# Mutations in a minibinder against a bacterial glyoxalase

The starting design is a 75-residue minibinder that cannot be placed with confidence on its target, a bacterial glyoxalase or possibly one domain of it. All structures and binding effects described here are predicted by computation and have not been measured in a laboratory.

Target sequence: MTEKKRPSKSHVAFEAKNKKQVDAWYKAALKAGAKDNGGPGYRTEYWPGYYAAFVYDPDGHNIEVVWWDYSKVAKKRK

Starting design: SNLVESIERRLRLFPGVIEGVDEELIRLVLRRFREGVRRGEKFFSFTVRSSSGTIFEAFVNLENYNYLRIRVIAQ

Backbone model:
């Protein structure tokens, strides 16, 4: 019997306290042998203050560190 | 089970890179994560305390993605 196979899309994210932690984590991850999957920067397509960096783990899966910059989302956000 | 193994491998890349994240914390997170999965929960959260006293919150969303997010909520 063959189960329907879907690629397991999995995402482990760690929430940083500030922008500097995202930048530092990314640099450290690359030094430790992770592969680049998107350097530190805002990802406004996700959320206006979504500041994140991404690497691939040794198995090619996504690892992310994200900072939620609430200063980009005022309470009168359009 | 391959979901749990995938999450475990990725979590084990944080010890020594993120302050306050050690092997004991990873074991606690995985234990709580596995419990939720076994209960069939698709959205759940939990807190764990590291050996250094740091409190972490984990948020799990298995509805659309196999997603686990961890943040520090107290040190």
């Amino acid at each position: 019997m063959t189960e329907k196979k879907r690629p397991s899309k999995s995402h482990v994210a760690f929430e940083a306290k500030n922008k500097k932690q995202v930048d530092a984590w990314y640099k450290a991850a690359l030094k430790a042998g992770a592969k680049d999957n998107g350097g530190p920067g805002y990802r406004t397509e996700y959320w206006p203050g979504y500041y994140a960096a991404f690497v691939y783990d040794p198995d090619g899966h996504n690892i992310e560190v994200v900072w939620w910059d609430y200063s980009k989302v005022a309470k009168k956000r359009k | 089970s391959n979901l749990v193994e995938s999450i475990e491998r990725r979590l084990r890349l944080f010890p020594g890179v993120i302050e306050g994240v050690d092997e004991e914390l990873i074991r606690l997170v995985l234990r709580r994560f596995r419990e939720g999965v076994r209960r069939g929960e698709k959205f759940f959260s939990f807190t764990v305390r590291s050996s250094s006293g740091t409190i972490f919150e984990a948020f799990v969303n298995l509805e659309n993605y196999n997603y686990l997010r961890i943040r520090v909520i107290a040190q």

1. With I18→K, Y65→D and Y67→H, the binder ranks worse than the starting design. The mutations put charges at two loop positions and a smaller, more polar ring on strand 3. Neither design has a reliable placement on the target, so contacts cannot explain the difference, and the starting sequence is kept.

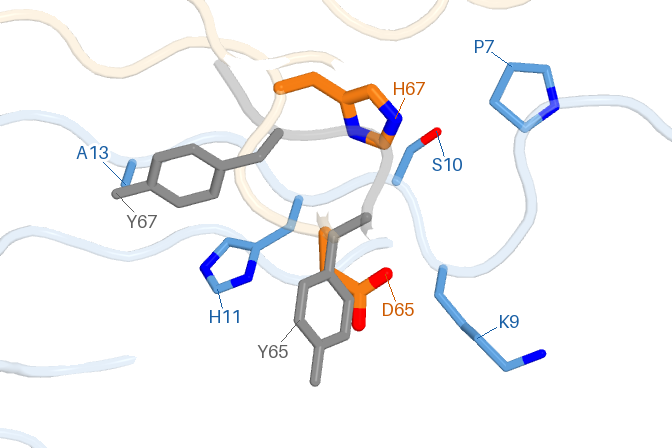
Binder mutations Y67→H and Y65→D with target P7, K9, S10, H11 and A13; old side chains are gray, new ones orange and target residues blue. Dashes in these pictures mark polar contacts in a single prediction; a bond that most other predictions lack is treated as absent in the text.

2. The combination L13→F, F14→L and P15→Q ranks better than the start. The binder now takes a defined position, with F13 on helix 1 resting against target A29, A34, P58 and I63, and its neighbor L14 also meeting target I63. Q15, in the following loop, makes no lasting contact. The new aromatic ring plausibly anchors the helix in a nonpolar patch, although its effect cannot be separated from the other changes. All three mutations are carried forward.

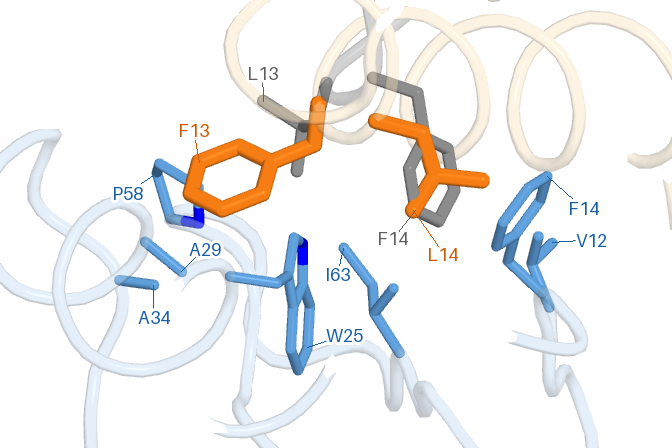
Binder mutations L13→F and F14→L with target V12, F14, W25, A29, A34, P58 and I63.

3. Y67→F alone ranks far worse than the best design so far. On strand 3, Y67 lies against target H11 and A13, whereas the mutant binder has no dependable placement. Only a hydroxyl group is removed, which suggests that it matters, but the tyrosine's packing contacts do not show why. Tyrosine stays.

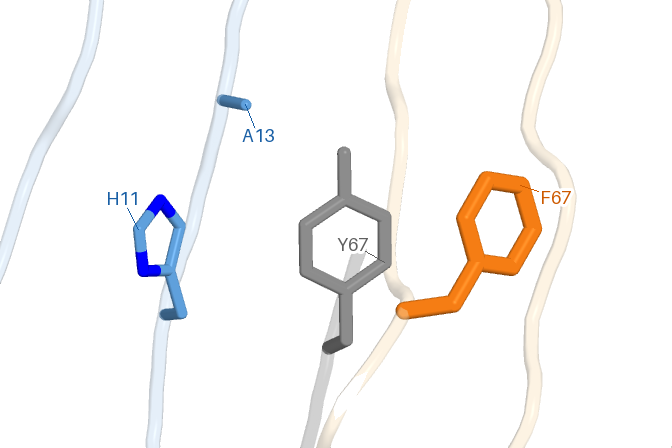
Binder mutation Y67→F, laid onto the earlier design's pose, with target H11 and A13.

4. I7→L, in helix 1, is predicted to weaken binding. I7 only grazes target V12, yet with leucine the binder's position becomes uncertain. So light a contact hardly explains the result; moving the side chain's branch point may disturb how the helix sits. The mutation is dropped.

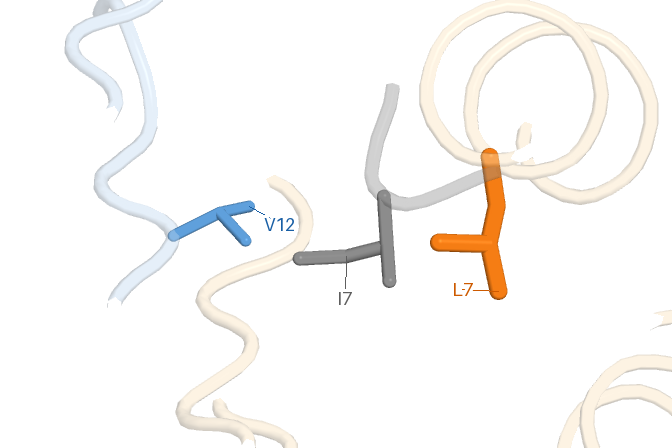
Binder mutation I7→L with target V12.

5. When R9→T, Y67→T and L68→F are made together, the modelled interface deteriorates. R9 on helix 1 forms a salt bridge with target D59, while the short, neutral T9 only brushes target D59 and H61. On strand 3, T67 keeps just a faint contact with target H11. F68 preserves the backbone hydrogen bonds to target H11 and A13 and adds packing against target V12. Elsewhere, binder R10 loses its hydrogen bond to target H61, and binder L14 leaves target I63. The losses appear to outweigh the added packing, and none of the mutations is kept.

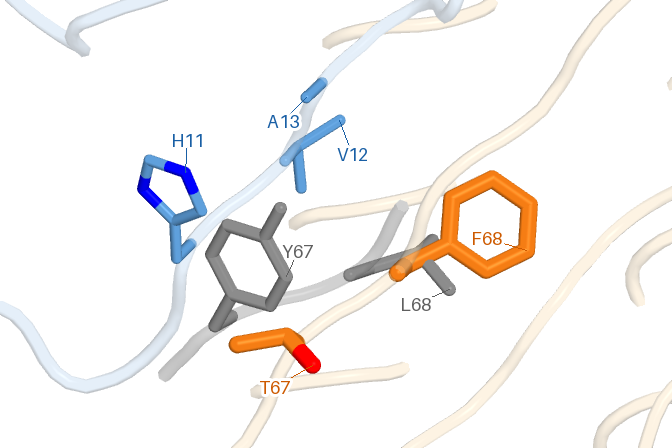
Binder mutations L68→F and Y67→T with target H11, V12 and A13.

6. The design carrying V17→L, in the loop after helix 1, is predicted to bind more tightly. Valine contacts target W25 and A28, while leucine contacts only A28. Farther away, binder R69 gains packing against target E15. The local contacts do not account for the improvement, which may reflect a small adjustment across the interface. L17 is carried forward.

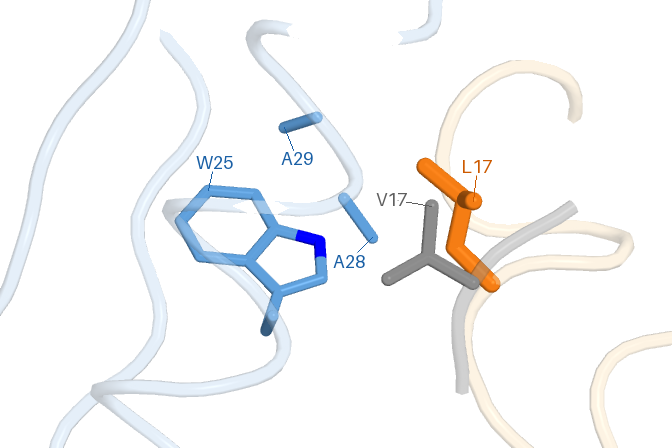
Binder mutation V17→L with target W25, A28 and A29.

7. Y67→S ranks far worse than the best design so far. Serine removes the ring that lies against target H11 and A13, and the binder no longer settles in a clear position. Taken with design 3, this suggests that neither a hydroxyl nor a ring is enough alone. Y67 is retained.

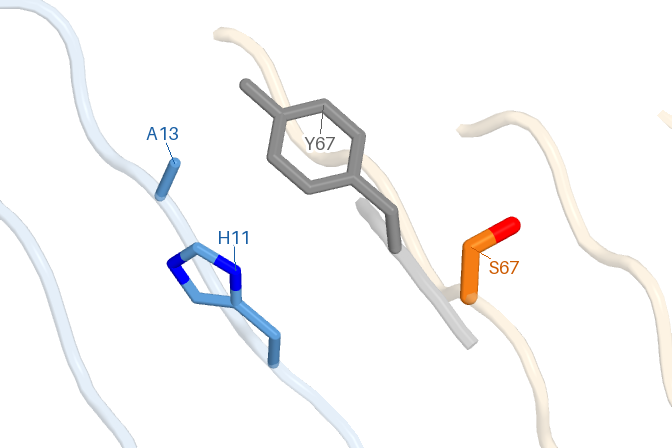
Binder mutation Y67→S with target H11 and A13.

8. With R10→Q in helix 1, the modelled interaction gets stronger. Arginine hydrogen-bonds to the backbone of target S10 and N62 and packs against target S10, V12, H61 and I63. Glutamine keeps that packing and still hydrogen-bonds to both partners, although binder S6 loses its hydrogen bond to target S10. A shorter, neutral amide may suit this partly nonpolar site because it supplies hydrogen bonds without burying a charge. Q10 joins the best design so far.

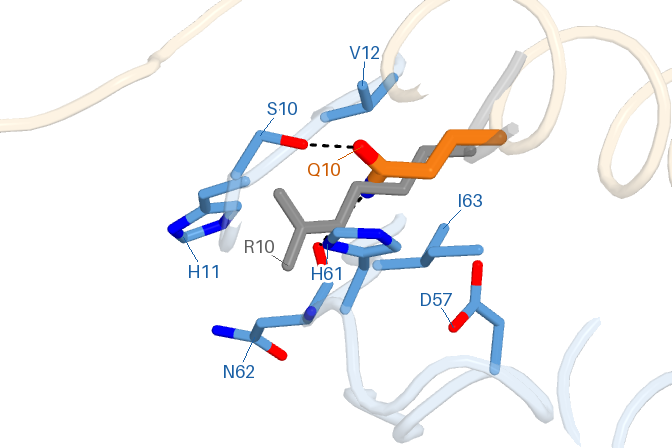
Binder mutation R10→Q with target S10, H11, V12, D57, H61, N62 and I63.

9. Together, L17→F, Y67→F and V72→W are predicted to weaken binding. In the loop, F17 meets target W25 and A28, where L17 in the best design so far meets A28 and A29. On strand 3, F67 keeps the packing against target H11 and A13, and W72 reaches target K17 from a position with no previous steady contact. Hydrogen bonds around helix 1 rearrange, with some gained, but binder L14 and I18 lose their packing against target I63 and V65, respectively. Y67→F is a plausible cause given design 3, though it is not isolated here. The set is discarded.

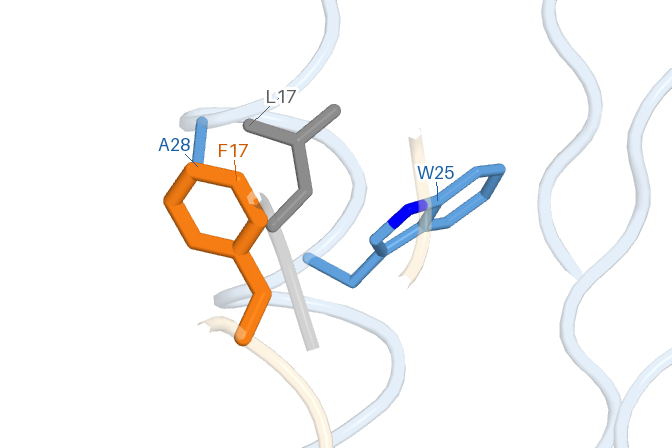
Binder mutation L17→F, with the old binder laid onto the new pose, beside target W25 and A28.

10. Q10→W makes the modelled interface deteriorate sharply. Glutamine's hydrogen bonds to target S10 and N62 disappear and the binder shifts. Tryptophan lies against target F14, W25, A29, V55, D57 and I63 and hydrogen-bonds to D57. Other contacts form, including a salt bridge from binder R9 to target D57, but binder F13 loses target A34 and I63, and binder L14 loses target W25. The indole seems too bulky for the original site, gaining its contacts at the expense of the helix's fit. Q10 remains.

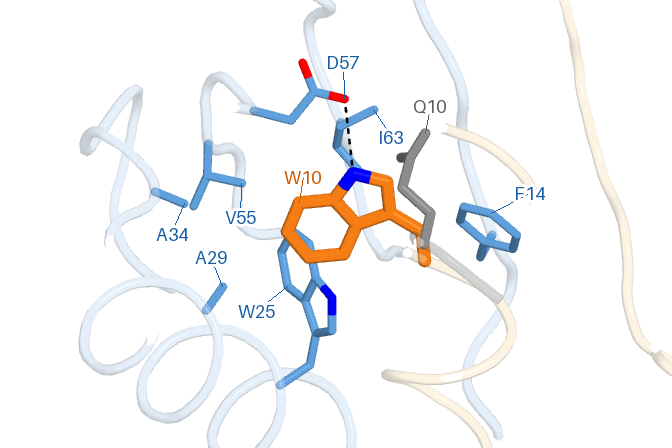
Binder mutation Q10→W, with the old binder laid onto the new pose, beside target F14, W25, A29, A34, V55, D57 and I63.

11. A design with Y65→P, N66→D and Y67→F ranks far worse. Before mutation, loop residue Y65 has no stable target contact, but N66 on strand 3 hydrogen-bonds to the backbone of target K9, packs against target S10 and pairs its backbone with target H11. Afterward, the binder cannot be placed reliably. Proline may constrain the entry to the strand, and aspartate lacks asparagine's side-chain hydrogen-bond donor, but Y67→F could be enough to explain the loss. None is kept.

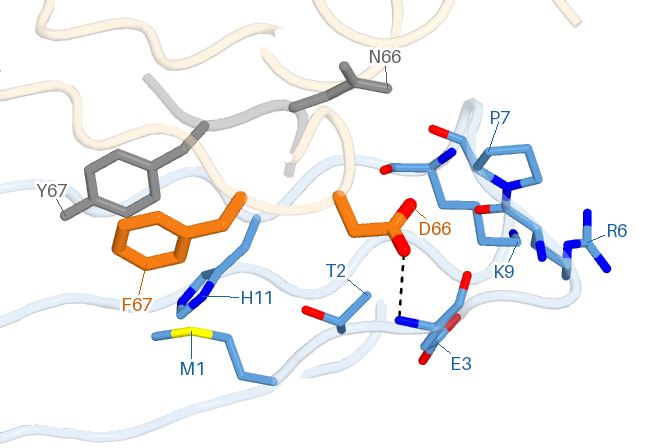
Binder mutations N66→D and Y67→F with target M1, T2, E3, R6, P7, K9 and H11.

12. With the loop mutations L17→V and E19→D, the modelled interface improves. The restored valine contacts target W25 and A28 in place of A28 and A29. E19 has a backbone hydrogen bond to target Q21, which D19 only grazes. Binder F13 gains a backbone hydrogen bond to target W25, binder L14 trades target I63 for target F14, and binder L68 gains packing against target V12. Since leucine ranks above valine in design 6, the benefit may come from D19 or from the changed sequence context. Both mutations are carried forward.

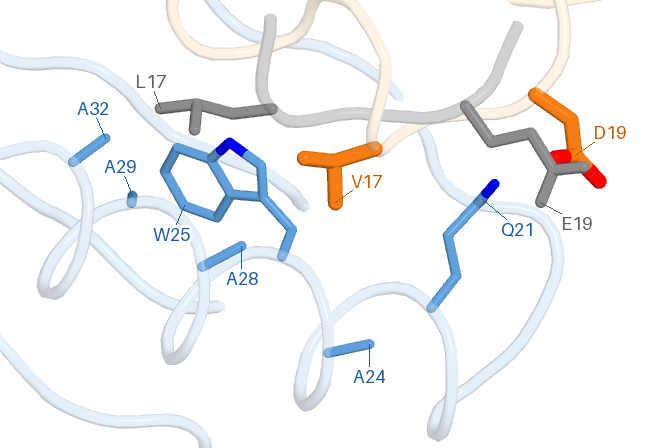
Binder mutations L17→V and E19→D with target Q21, A24, W25, A28, A29 and A32.

13. F56→T, on strand 2, is predicted to weaken binding greatly. The phenylalanine rests against target F14, while threonine makes no persistent contact. Binder F13 also loses its backbone hydrogen bond to target W25, and binder R69 its packing against target E15. The large ring probably both covers a nonpolar surface and supports the surrounding interface. F56 stays.

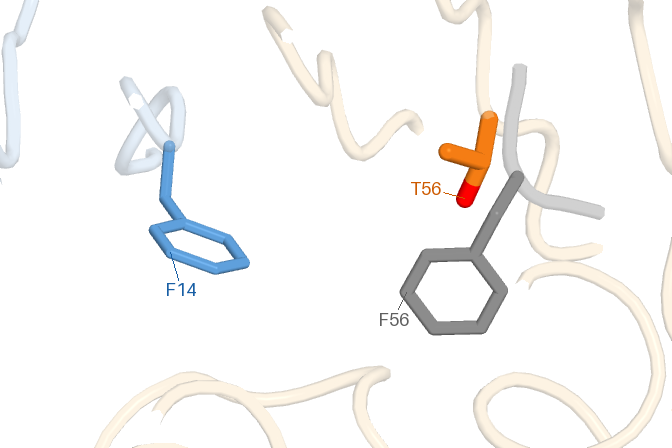
Binder mutation F56→T with target F14.

14. After Q10→K, F56→H and R69→K, the modelled interaction gets much weaker. K10 keeps glutamine's contacts and adds a hydrogen bond to target H61 and a salt bridge with target D57. H56 still meets target F14. On strand 3, however, K69 retains only the packing against target A13, losing arginine's packing and salt bridge with target E15. Binder S6, I7 and F13 also lose contacts. The new salt bridge does not rescue the design, no single mutation can be blamed, and all are dropped.

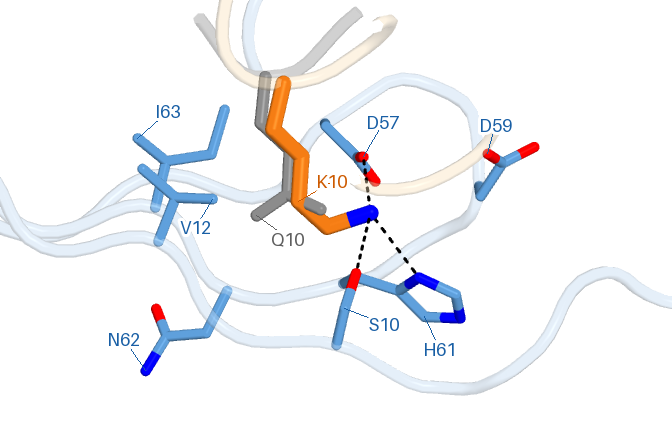
Binder mutation Q10→K with target S10, V12, D57, D59, H61, N62 and I63.

15. The binder with L14→F and F56→L is predicted to bind more weakly. In helix 1, L14 contacts target F14 and W25, and the new phenylalanine extends this to target V12, I63 and V65. L56, however, loses touch with target F14. Binder R71 gains a salt bridge with target E15 and binder V72 reaches target F14, while binder F13 and L68 lose target A32 and V12, respectively. Loss of the ring at position 56 may outweigh the gains, consistent with design 13, though crowding at position 14 is also possible. Neither mutation is kept.

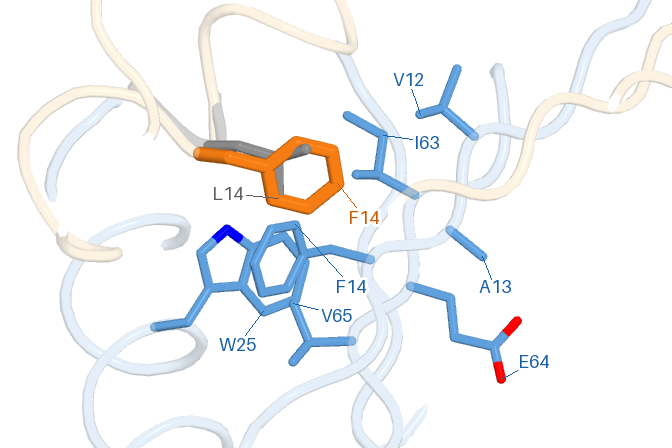
Binder mutation L14→F with target V12, A13, F14, W25, I63, E64 and V65.

16. Pairing N66→L with R69→K on strand 3 gives a design that ranks far worse. L66 keeps the backbone pairing with target H11 and the packing against target S10, but its nonpolar side chain cannot hydrogen-bond to the backbone of target K9. K69 again loses target E15. Binder L14 and Y65 gain contacts with target I63 and H11, respectively, and binder I7 loses target V12. The missing polar interactions are a likely cause, although their separate effects are unknown. Both mutations are discarded.

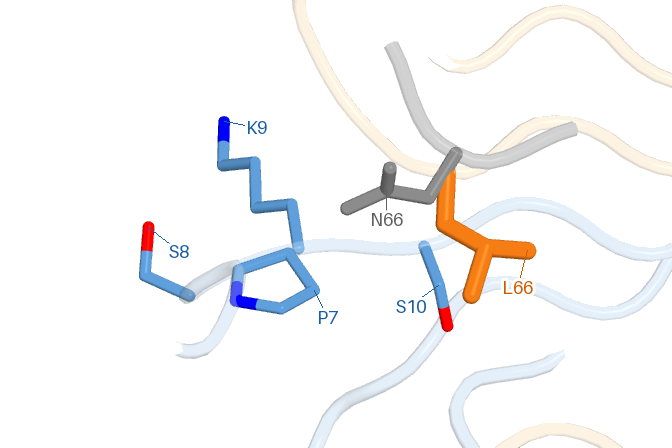
Binder mutation N66→L with target P7, S8, K9 and S10.

Design 12 is the best overall. It ranks far better than the start, and its interface is predicted with confidence. It carries R10→Q, L13→F, F14→L, P15→Q and E19→D, with position 17 back at its original valine.

Final design: SNLVESIERQLRFLQGVIDGVDEELIRLVLRRFREGVRRGEKFFSFTVRSSSGTIFEAFVNLENYNYLRIRVIAQ

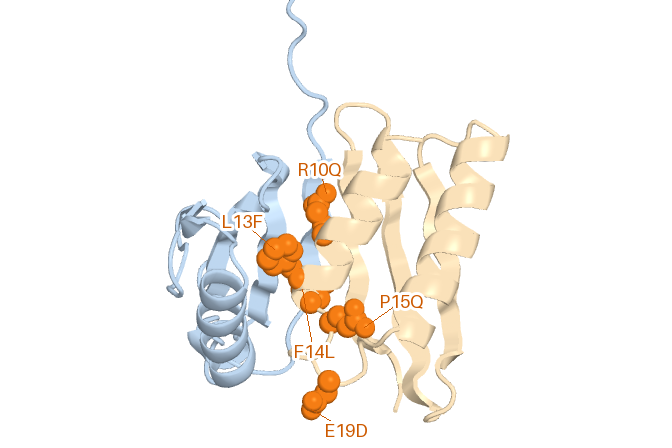
The whole final complex, with the target in pale blue, the binder in pale orange and the side chains that differ from the start as orange spheres.

Against this target, the predictions favor a binder that pairs a strand with the target's strand and lays a helix and loop over the adjacent nonpolar surface. Binder N66, L68 and I70 make the backbone hydrogen bonds to target H11, A13 and E15. Along this binder strand, the clearest preference is for tyrosine at 67, against target H11 and A13. Asparagine at 66, for the backbone of target K9, and arginine at 69, for target E15, also appear favored, though only from combined mutations.

On the binder's helix, the predictions favor arginine at 9 beside target D59, a neutral glutamine at 10 beside target S10, and phenylalanine at 13 in the patch around target A29, P58 and I63. Of these, only position 10 is tested alone. Nonpolar binder residues L14, V17, I18 and V21, with the aromatic F56, cover the surface formed by target F14 and W25. The changes to avoid, as modelled, are replacing Y67, shrinking F56, exchanging I7 for leucine and placing tryptophan at 10. Added contacts tend not to improve the ranking when they come at the cost of these interactions.